The target was a protein from Ruminococcus containing a C-terminal domain of the sporulation initiation factor Spo0A, represented by this sequence: MKKSIEKRTRILLLALGITPNLIGYGYSASAICKLIEQRKARKKVSYCKLYEEVGKEFFSNGNRVERAIRNAIANTLPRNKVLWENILNFKCSGKLTVSEFLSLCAEKLLMSDE

The starting design was a minibinder of 67 residues: NEDEDEEVLRQLRRNMRAIIEELKSGDDEDDEDDEELADEFLSDLRKFLLYVERREERRRRRRRRRA

The two are predicted to dock like this:
């Protein structure tokens, strides 16, 4: 159950061009998996708490998690805008926040379960 | 600009290979849903790869006309 979600999340990140050489890759994978689980349990999401939970997993903190994911988006999105729009089914206005990115990824993977 | 497109194409091909390897790395029963999702993403990547290749090809044709 959780292993399938983790595998699908890694495949999605690779498709978006976020690869293991980016510090934000592992943080993004963990954050998206946790967000999916929270939405399946119909829990209210706090992105600040989400980042802190990921931080604990990696012996880091929420601020570093958020910054690393933001950097992964910044390094990847500009050259892959059309690809991201198609995969995640959204229209990119040029900026994408960390919380928006995580939400779009989680939504994509939840819709695929259906 | 041409160098940027070539880098994007190389990265896309690497990403497609990485997805295939990630799908293979499971030693338990791989879910048909995992394979279907990966195929969907690979299809999206192939479409984007063609888009970038076509854009690069148009730039090469313009350069030849001016030369």
């Amino acid at each position: 159950m959780k292993k399938s979600i983790e595998k699908r999340t890694r495949i999605l990140l690779l498709a978006l061009g976020i690869t293991p050489n980016l510090i934000g890759y592992g943080y993004s994978a963990s954050a998206i998996c946790k967000l999916i689980e929270q939405r399946k349990a119909r829990k209210k999401v706090s992105y600040c708490k989400l980042y802190e939970e990921v931080g604990k997993e990696f012996f880091s903190n929420g601020n570093r998690v958020e910054r690393a994911i933001r950097n992964a988006i910044a390094n990847t999105l500009p050259r892959n805008k059309v690809l991201w729009e198609n995969i995640l089914n959204f229209k990119c206005s040029g900026k994408l926040t960390v919380s928006e990115f995580l939400s779009l990824c989680a939504e994509k993977l939840l819709m695929s379960d259906e | 600009n041409e160098d940027e497109d070539e880098e994007v194409l190389r990265q896309l091909r690497r990403n497609m290979r990485a997805i295939i390897e990630e799908l293979k790395s499971g030693d338990d029963e791989d879910d048909e849903d995992d394979e279907e999702l990966a195929d969907e993403f690979l299809s999206d990547l192939r479409k984007f790869l063609l888009y970038v290749e076509r854009r690069e090809e148009r730039r090469r044709r313009r350069r030849r006309r001016r030369a």

The site on the target was largely helical. It had a nonpolar centre formed by I11, L12, L14, A15, V82, L83 and I87, bordered by the basic residues K7, R8, R10, R79 and K108 and by polar ones such as S4 and N80. The binder covered it with two helices joined by an acidic loop. Every structure and binding outcome described here was a computational prediction, and none was measured. Each trial was compared with the parent sequence, meaning the best design up to that point.

The first trial substituted E to T at position 22, in the binder's first helix, where the glutamate lay against the target's R10 and I11 and formed a salt bridge with R10. The substitution was predicted to strengthen binding and was carried forward. T22 kept the contact with I11 but no longer engaged R10. The salt bridge was evidently dispensable, and a short side chain bearing a methyl group may have suited the nonpolar I11 better than a long, charged one.

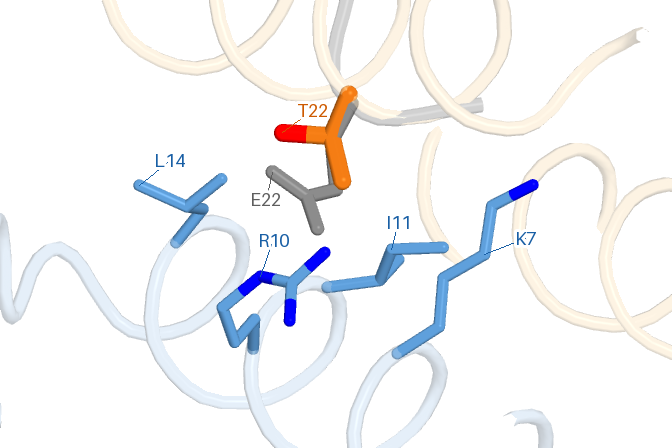
E to T at binder position 22 beside the target's K7, R10, I11 and L14, with the old side chain in gray, the new one in orange and target residues in blue. In every panel, a dashed line is a polar contact in that particular model; the description keeps to bonds found in a majority of the models.

The second trial substituted L to N at position 45, in the second helix, where the leucine rested on the target's A15 and L83. Predicted binding was far weaker, and the leucine was retained. The variant could not be placed on the target with confidence, so its contacts were unknown. An amide set against these nonpolar residues would probably lose its hydrogen bonds to water without finding replacements.

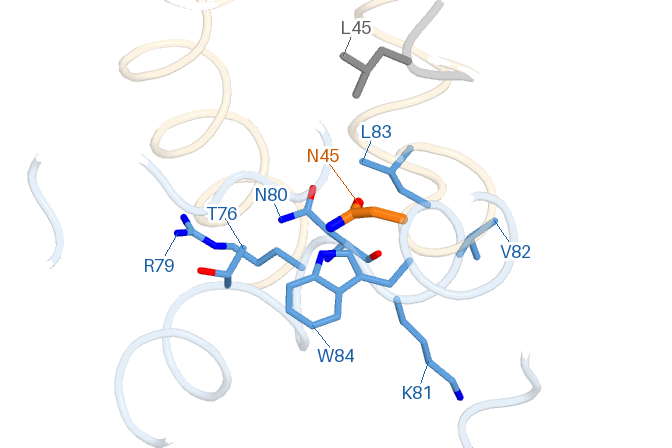
L to N at position 45, overlaid on the earlier design's pose, with target residues including N80, V82 and L83.

In the third trial, V to H at position 8 replaced a first-helix valine that touched the target's R79. This variant came out ahead in the prediction and became the parent sequence. H8 preserved the contact with R79 and added a hydrogen bond to the target's N80. That bond was a plausible source of the gain, since the imidazole ring offers both a flat face for packing and polar nitrogens, which valine lacks.

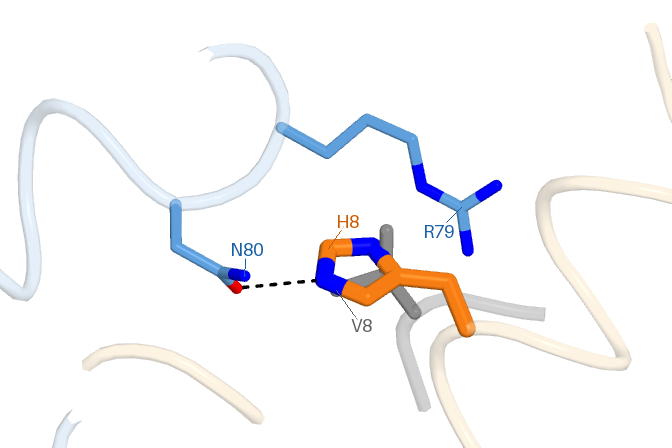
V to H at position 8, with the target's R79 and N80.

The fourth trial substituted H to M at position 8, exchanging the histidine that engaged R79 and N80. The design ranked far lower, and H8 stayed. No reliable binding arrangement emerged. Methionine is poorly equipped to replace the hydrogen bond, but valine had also lacked it, so the length and flexibility of the new side chain may have added to the penalty.

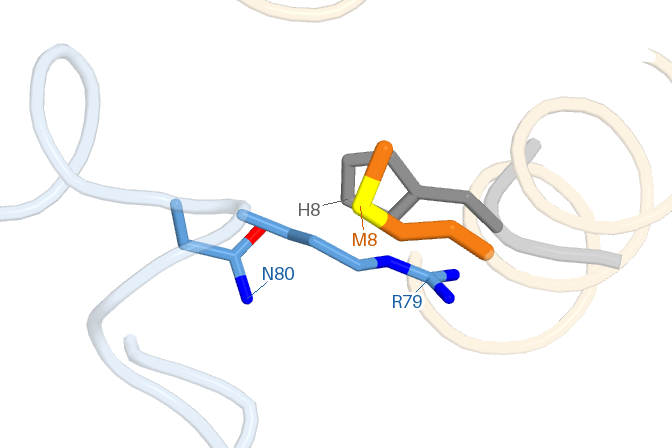
H to M at position 8, overlaid on the earlier design's pose, with the target's R79 and N80.

The fifth trial combined D to L at position 5, E to R at position 36 and D to A at position 44. D5, in the first helix, and E36, in the second, had no persistent contact with the target, while D44, also in the second helix, lay against the target's I87. Predicted binding was stronger, and all three substitutions entered the parent sequence. L5 and R36 likewise made no lasting contact, and A44 still met I87. Removing a carboxylate from beside a nonpolar residue could have helped, as could alanine's preference for helices or the binder's reduced negative charge, but the gain could not be assigned to any one substitution.

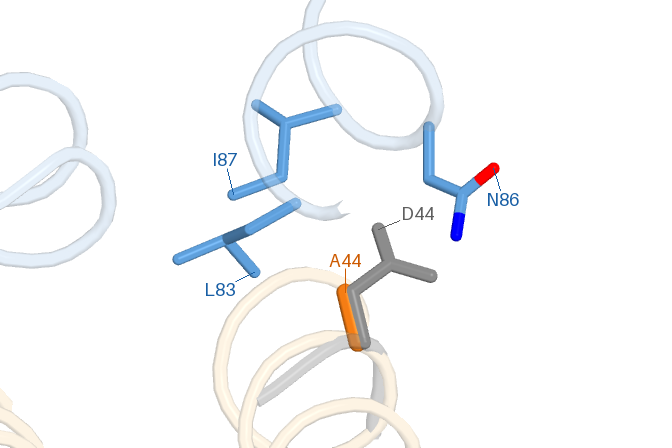
D to A at position 44, with the target's L83, N86 and I87.

The sixth trial brought together D to S at position 31, L to K at position 37 and A to L at position 38. The binder's loop residue D31 had paired with the target's R8 in the starting design but by now had no steady partner. In the second helix, L37 lay along R8, and A38 only grazed the target's I11. The combination was predicted to weaken binding greatly and was discarded. It gave no trustworthy model of the complex. Lysine may have been repelled by R8, or leucine may have crowded I11, but these effects could not be separated.

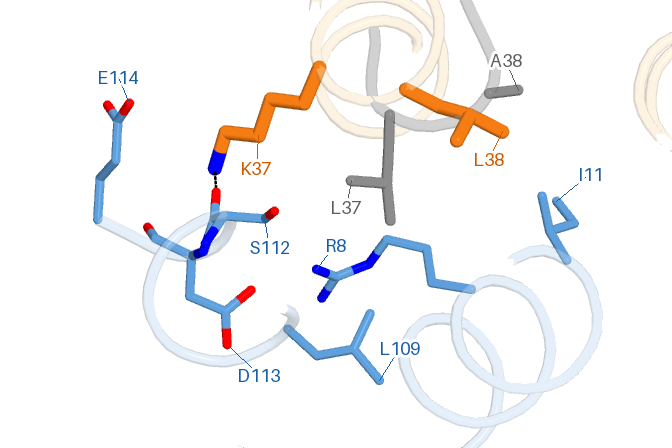
L to K at position 37 and A to L at position 38, with target residues including R8, I11, L109 and S112.

The seventh trial substituted F to L at position 41, a central second-helix residue whose ring contacted the target's I11, L12, A15, I87 and K108. Predicted binding was essentially unchanged, and the parent sequence kept F41. The leucine reached the same nonpolar residues and lost only K108, which suggested that this hollow needed hydrophobic bulk but not specifically an aromatic ring.

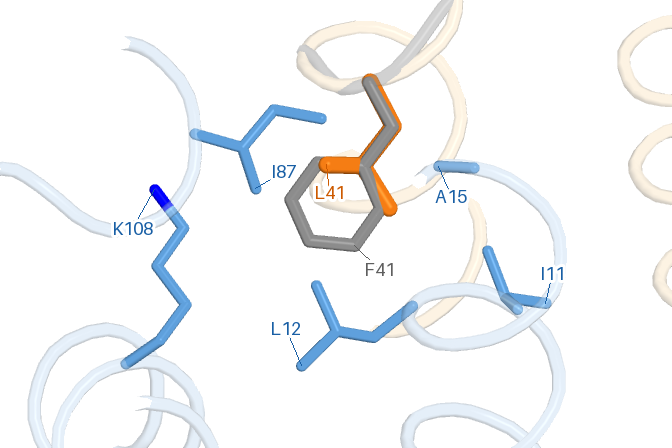
F to L at position 41, with the target's I11, L12, A15, I87 and K108.

The eighth trial made three substitutions in the second helix: L to N at position 37, E to N at position 40 and A to I at position 44. The old residues had, respectively, rested on the target's R8, formed a salt bridge with K108 and touched I87. The variant came out far behind in the prediction, and none of the three was kept. Its position on the target was too uncertain for contacts to be read. Lost packing, the lost charge pair, added bulk beside I87 and asparagine's low helix propensity were all possible causes.

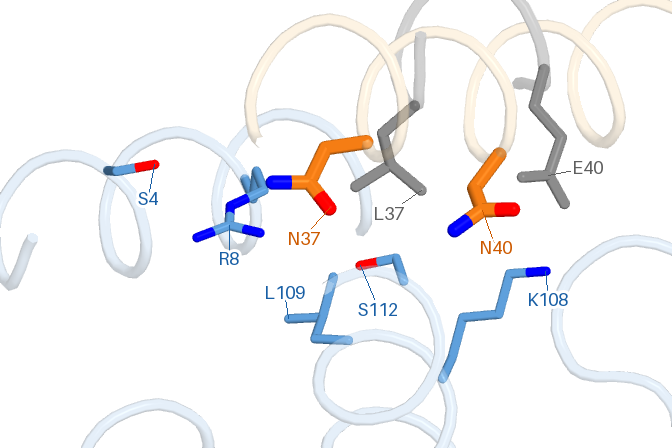
L to N at position 37 and E to N at position 40, overlaid on the earlier design's pose, with target residues including R8, K108 and L109.

In the ninth trial, L to M at position 23 altered a first-helix residue whose backbone formed a hydrogen bond with the target's K7. The design ranked about level with the parent sequence and was not adopted. M23 lay against K7 and I11 in place of that bond. Elsewhere, the binder's D31 regained its salt bridge with R8, and F41 lost touch with K108. These shifts either offset one another or mattered little.

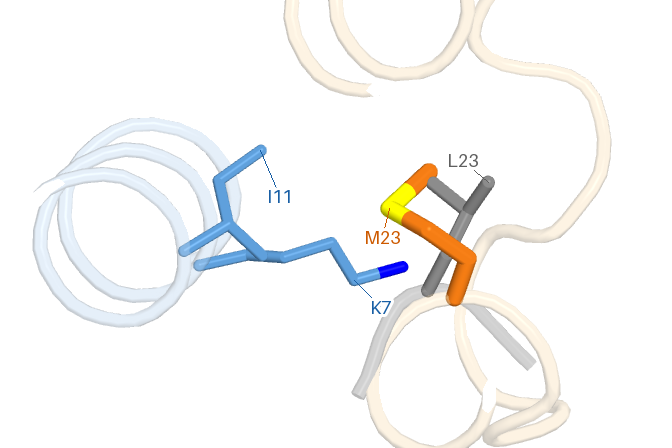
L to M at position 23, with the target's K7 and I11.

The tenth trial substituted D to W at position 31, where the loop aspartate had no consistent contact in the parent sequence. Predicted binding hardly moved, so D31 remained. The tryptophan found no steady partner either, and its tolerance despite a very different size and charge suggested an exposed position that contributed little.

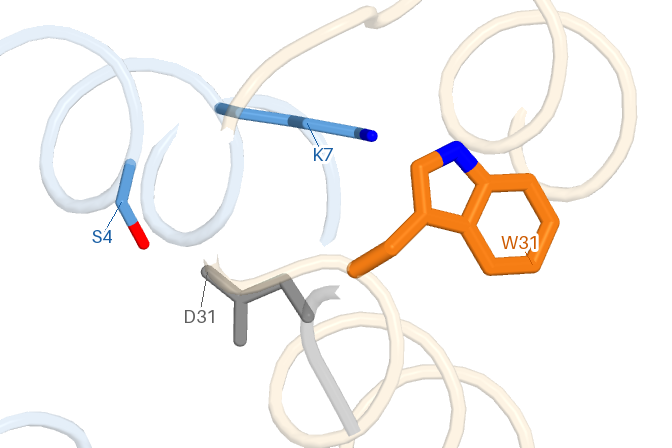
D to W at position 31, with the target's S4 and K7.

The eleventh trial substituted G to N at position 26, a loop residue that brushed the target's K7. The ranking was about the same, and the glycine was kept. N26 touched K7 just as lightly, and a new contact between the binder's L23 and the target's I11 brought no evident benefit. The loop apparently had room for a small polar side chain.

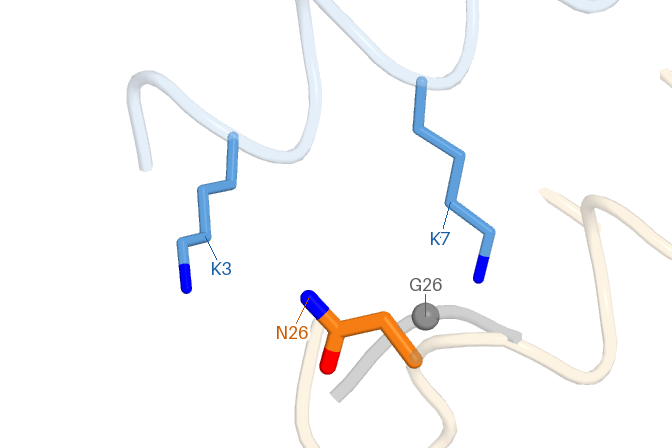
G to N at position 26, with the target's K3 and K7.

The twelfth trial, D to E at position 33, lengthened a second-helix residue in marginal contact with the target's R8. There was no appreciable change in predicted binding, and the substitution was not carried forward. E33 extended toward the target's S112 and D113 as well as R8, but all these contacts were glancing and probably too slight to matter.

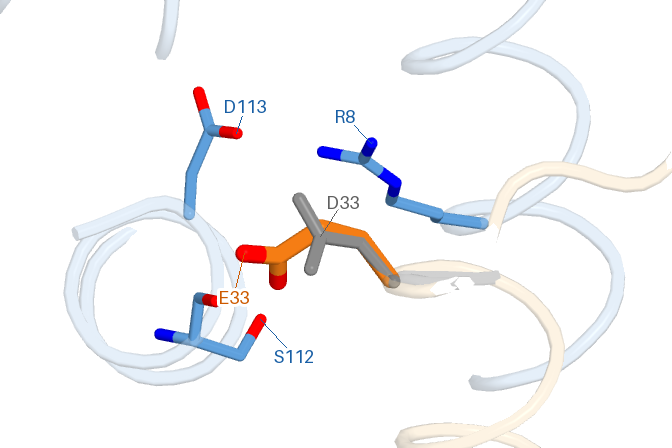
D to E at position 33, with the target's R8, S112 and D113.

The thirteenth trial substituted L to V at position 23, the residue bonded through its backbone to the target's K7. The two designs came out roughly even in the prediction, leaving L23 in place. V23 maintained the hydrogen bond, which required no particular side chain, and also rested on I11. Taken with the methionine variant, this suggested that the position accepted nonpolar residues of varied shape.

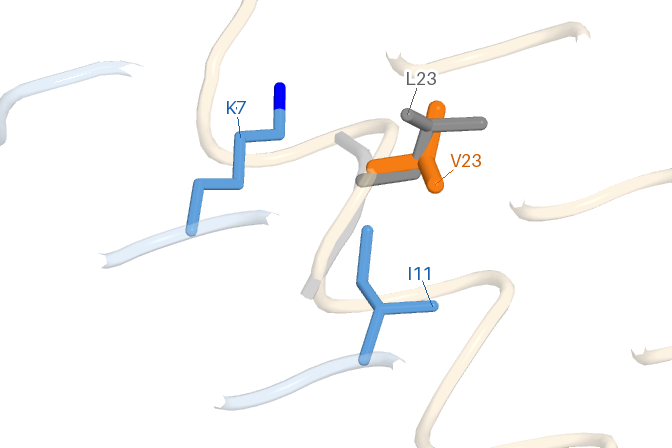
L to V at position 23, with the target's K7 and I11.

The fourteenth trial substituted L to E at position 37, where the leucine ran alongside the target's R8. Predicted binding was much weaker, and L37 was retained. Although glutamate could in principle pair with arginine, the variant yielded no dependable complex. The leucine was probably useful for covering the aliphatic part of R8. Lysine and asparagine here had also been part of large predicted losses, but only this trial isolated the position.

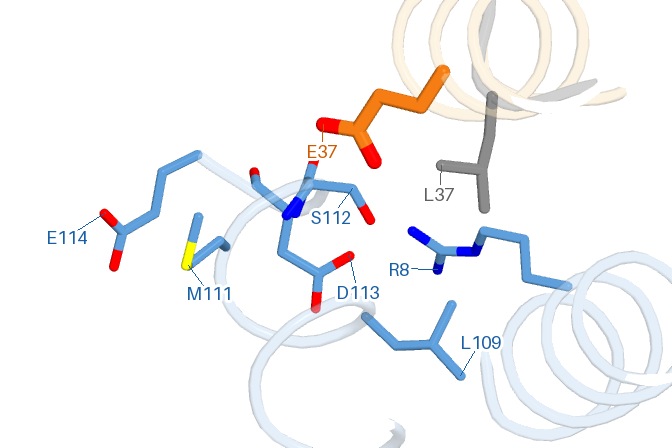
L to E at position 37, overlaid on the earlier design's pose, with target residues including R8, L109 and S112.

In the fifteenth trial, E to A at position 21 changed a first-helix residue with no regular contact with the target. The variant ranked neither clearly higher nor lower and was set aside. A21 also stayed clear of the target, as would be expected of a solvent-facing position where either residue suited the helix.

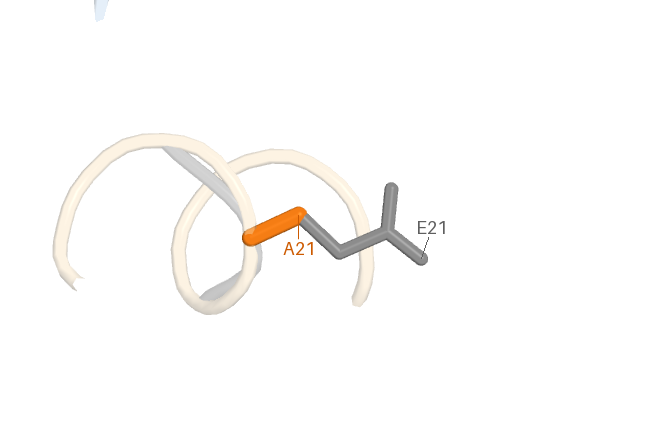
E to A at position 21, with no target residue near enough to be drawn.

The sixteenth trial substituted L to I at position 45, in contact with the target's A15 and L83. Predicted binding was comparable to that of the parent sequence, which kept its leucine. I45 met the same residues. Set against the asparagine result, this implied that nonpolar character mattered more here than the branching of the side chain.

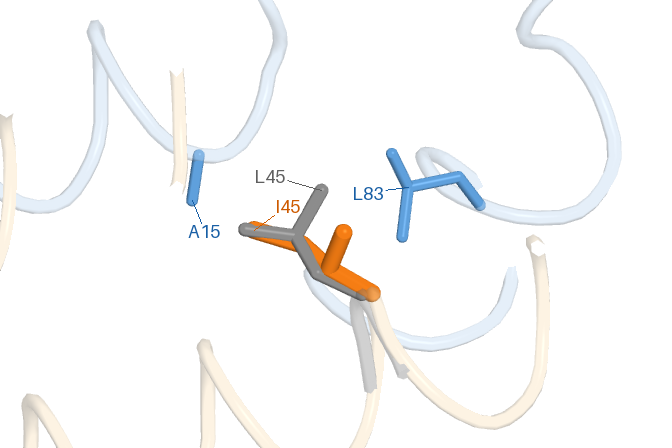
L to I at position 45, with the target's A15 and L83.

The seventeenth trial substituted G to S at position 26, the loop glycine at the fringe of the target's K7. It made little difference to the ranking and was not kept. S26 sat more closely against K7, while the backbone of the binder's L23 lost its hydrogen bond to that lysine. As with asparagine, a small polar residue seemed to be accommodated without advantage.

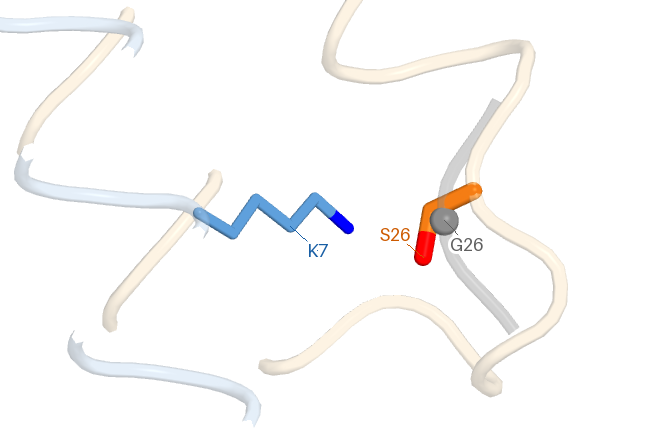
G to S at position 26, with the target's K7.

The eighteenth trial substituted L to W at position 12 of the binder, where the first-helix leucine made faint contact with the target's N80 and L83. The design ranked far worse, and the leucine stayed. W12 spread over the target's A15, L16, G17, N80 and L83. However, the binder's H8 switched its hydrogen bond from N80 to R79, and its I19 lost contact with the target's I11. The bulky indole may have pushed the helix out of position, disturbing interactions worth more than those it added.

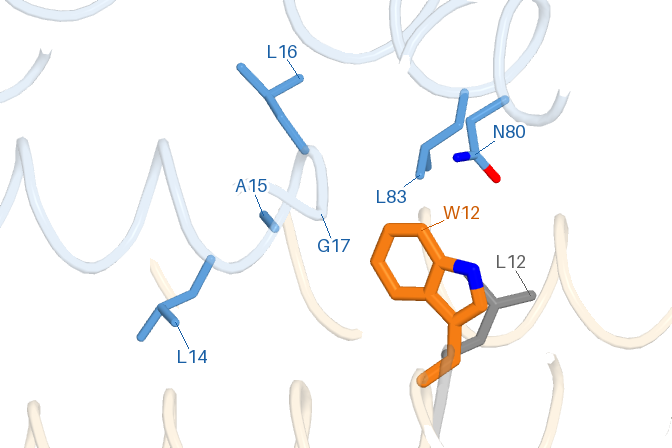
L to W at binder position 12, with the target's L14, A15, L16, G17, N80 and L83.

The best design overall was therefore that of the fifth trial, carrying D to L at position 5, V to H at position 8, E to T at position 22, E to R at position 36 and D to A at position 44. It ranked far higher than the starting design, and its interface was predicted with confidence.

Its sequence was: NEDELEEHLRQLRRNMRAIIETLKSGDDEDDEDDERLADEFLSALRKFLLYVERREERRRRRRRRRA

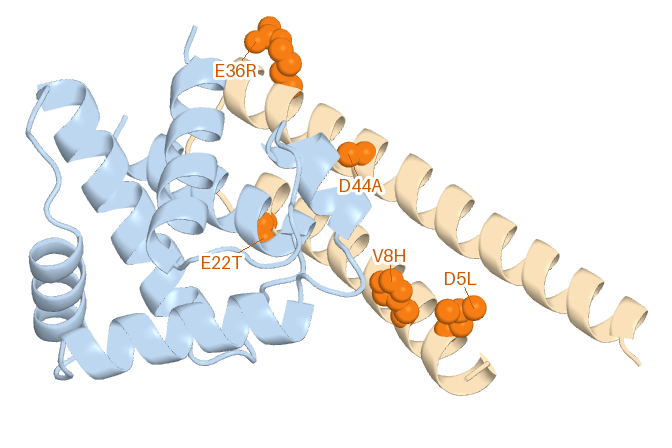
The final complex, with the target in pale blue, the binder in pale orange and the side chains that differ from the starting design as orange spheres.

For this target, the predictions favored a nonpolar binder face with suitable polar groups at its rim. The binder's A18, I19, F41, L45 and F48 covered the target's hydrophobic centre, with Y51 reaching V82. Of these, only positions 41 and 45 were varied: the former accepted phenylalanine or leucine, and the latter leucine or isoleucine. Leucine was favored at position 37 against the target's R8, histidine at position 8 beside R79 and N80, and threonine over glutamate at position 22 beside I11. Alanine at position 44 and the salt bridges from D34 to R8 and from E40 to K108 belonged to the best design, although their separate contributions were not established. Binder positions 21, 23, 26, 31 and 33 tolerated the substitutions tried without predicted gain. The predictions argued against asparagine at position 45, glutamate and probably other polar residues at position 37, methionine at position 8 and tryptophan at position 12. Neither a possible charge pair nor a broader contact surface was enough to improve predicted binding when it came at the expense of existing packing.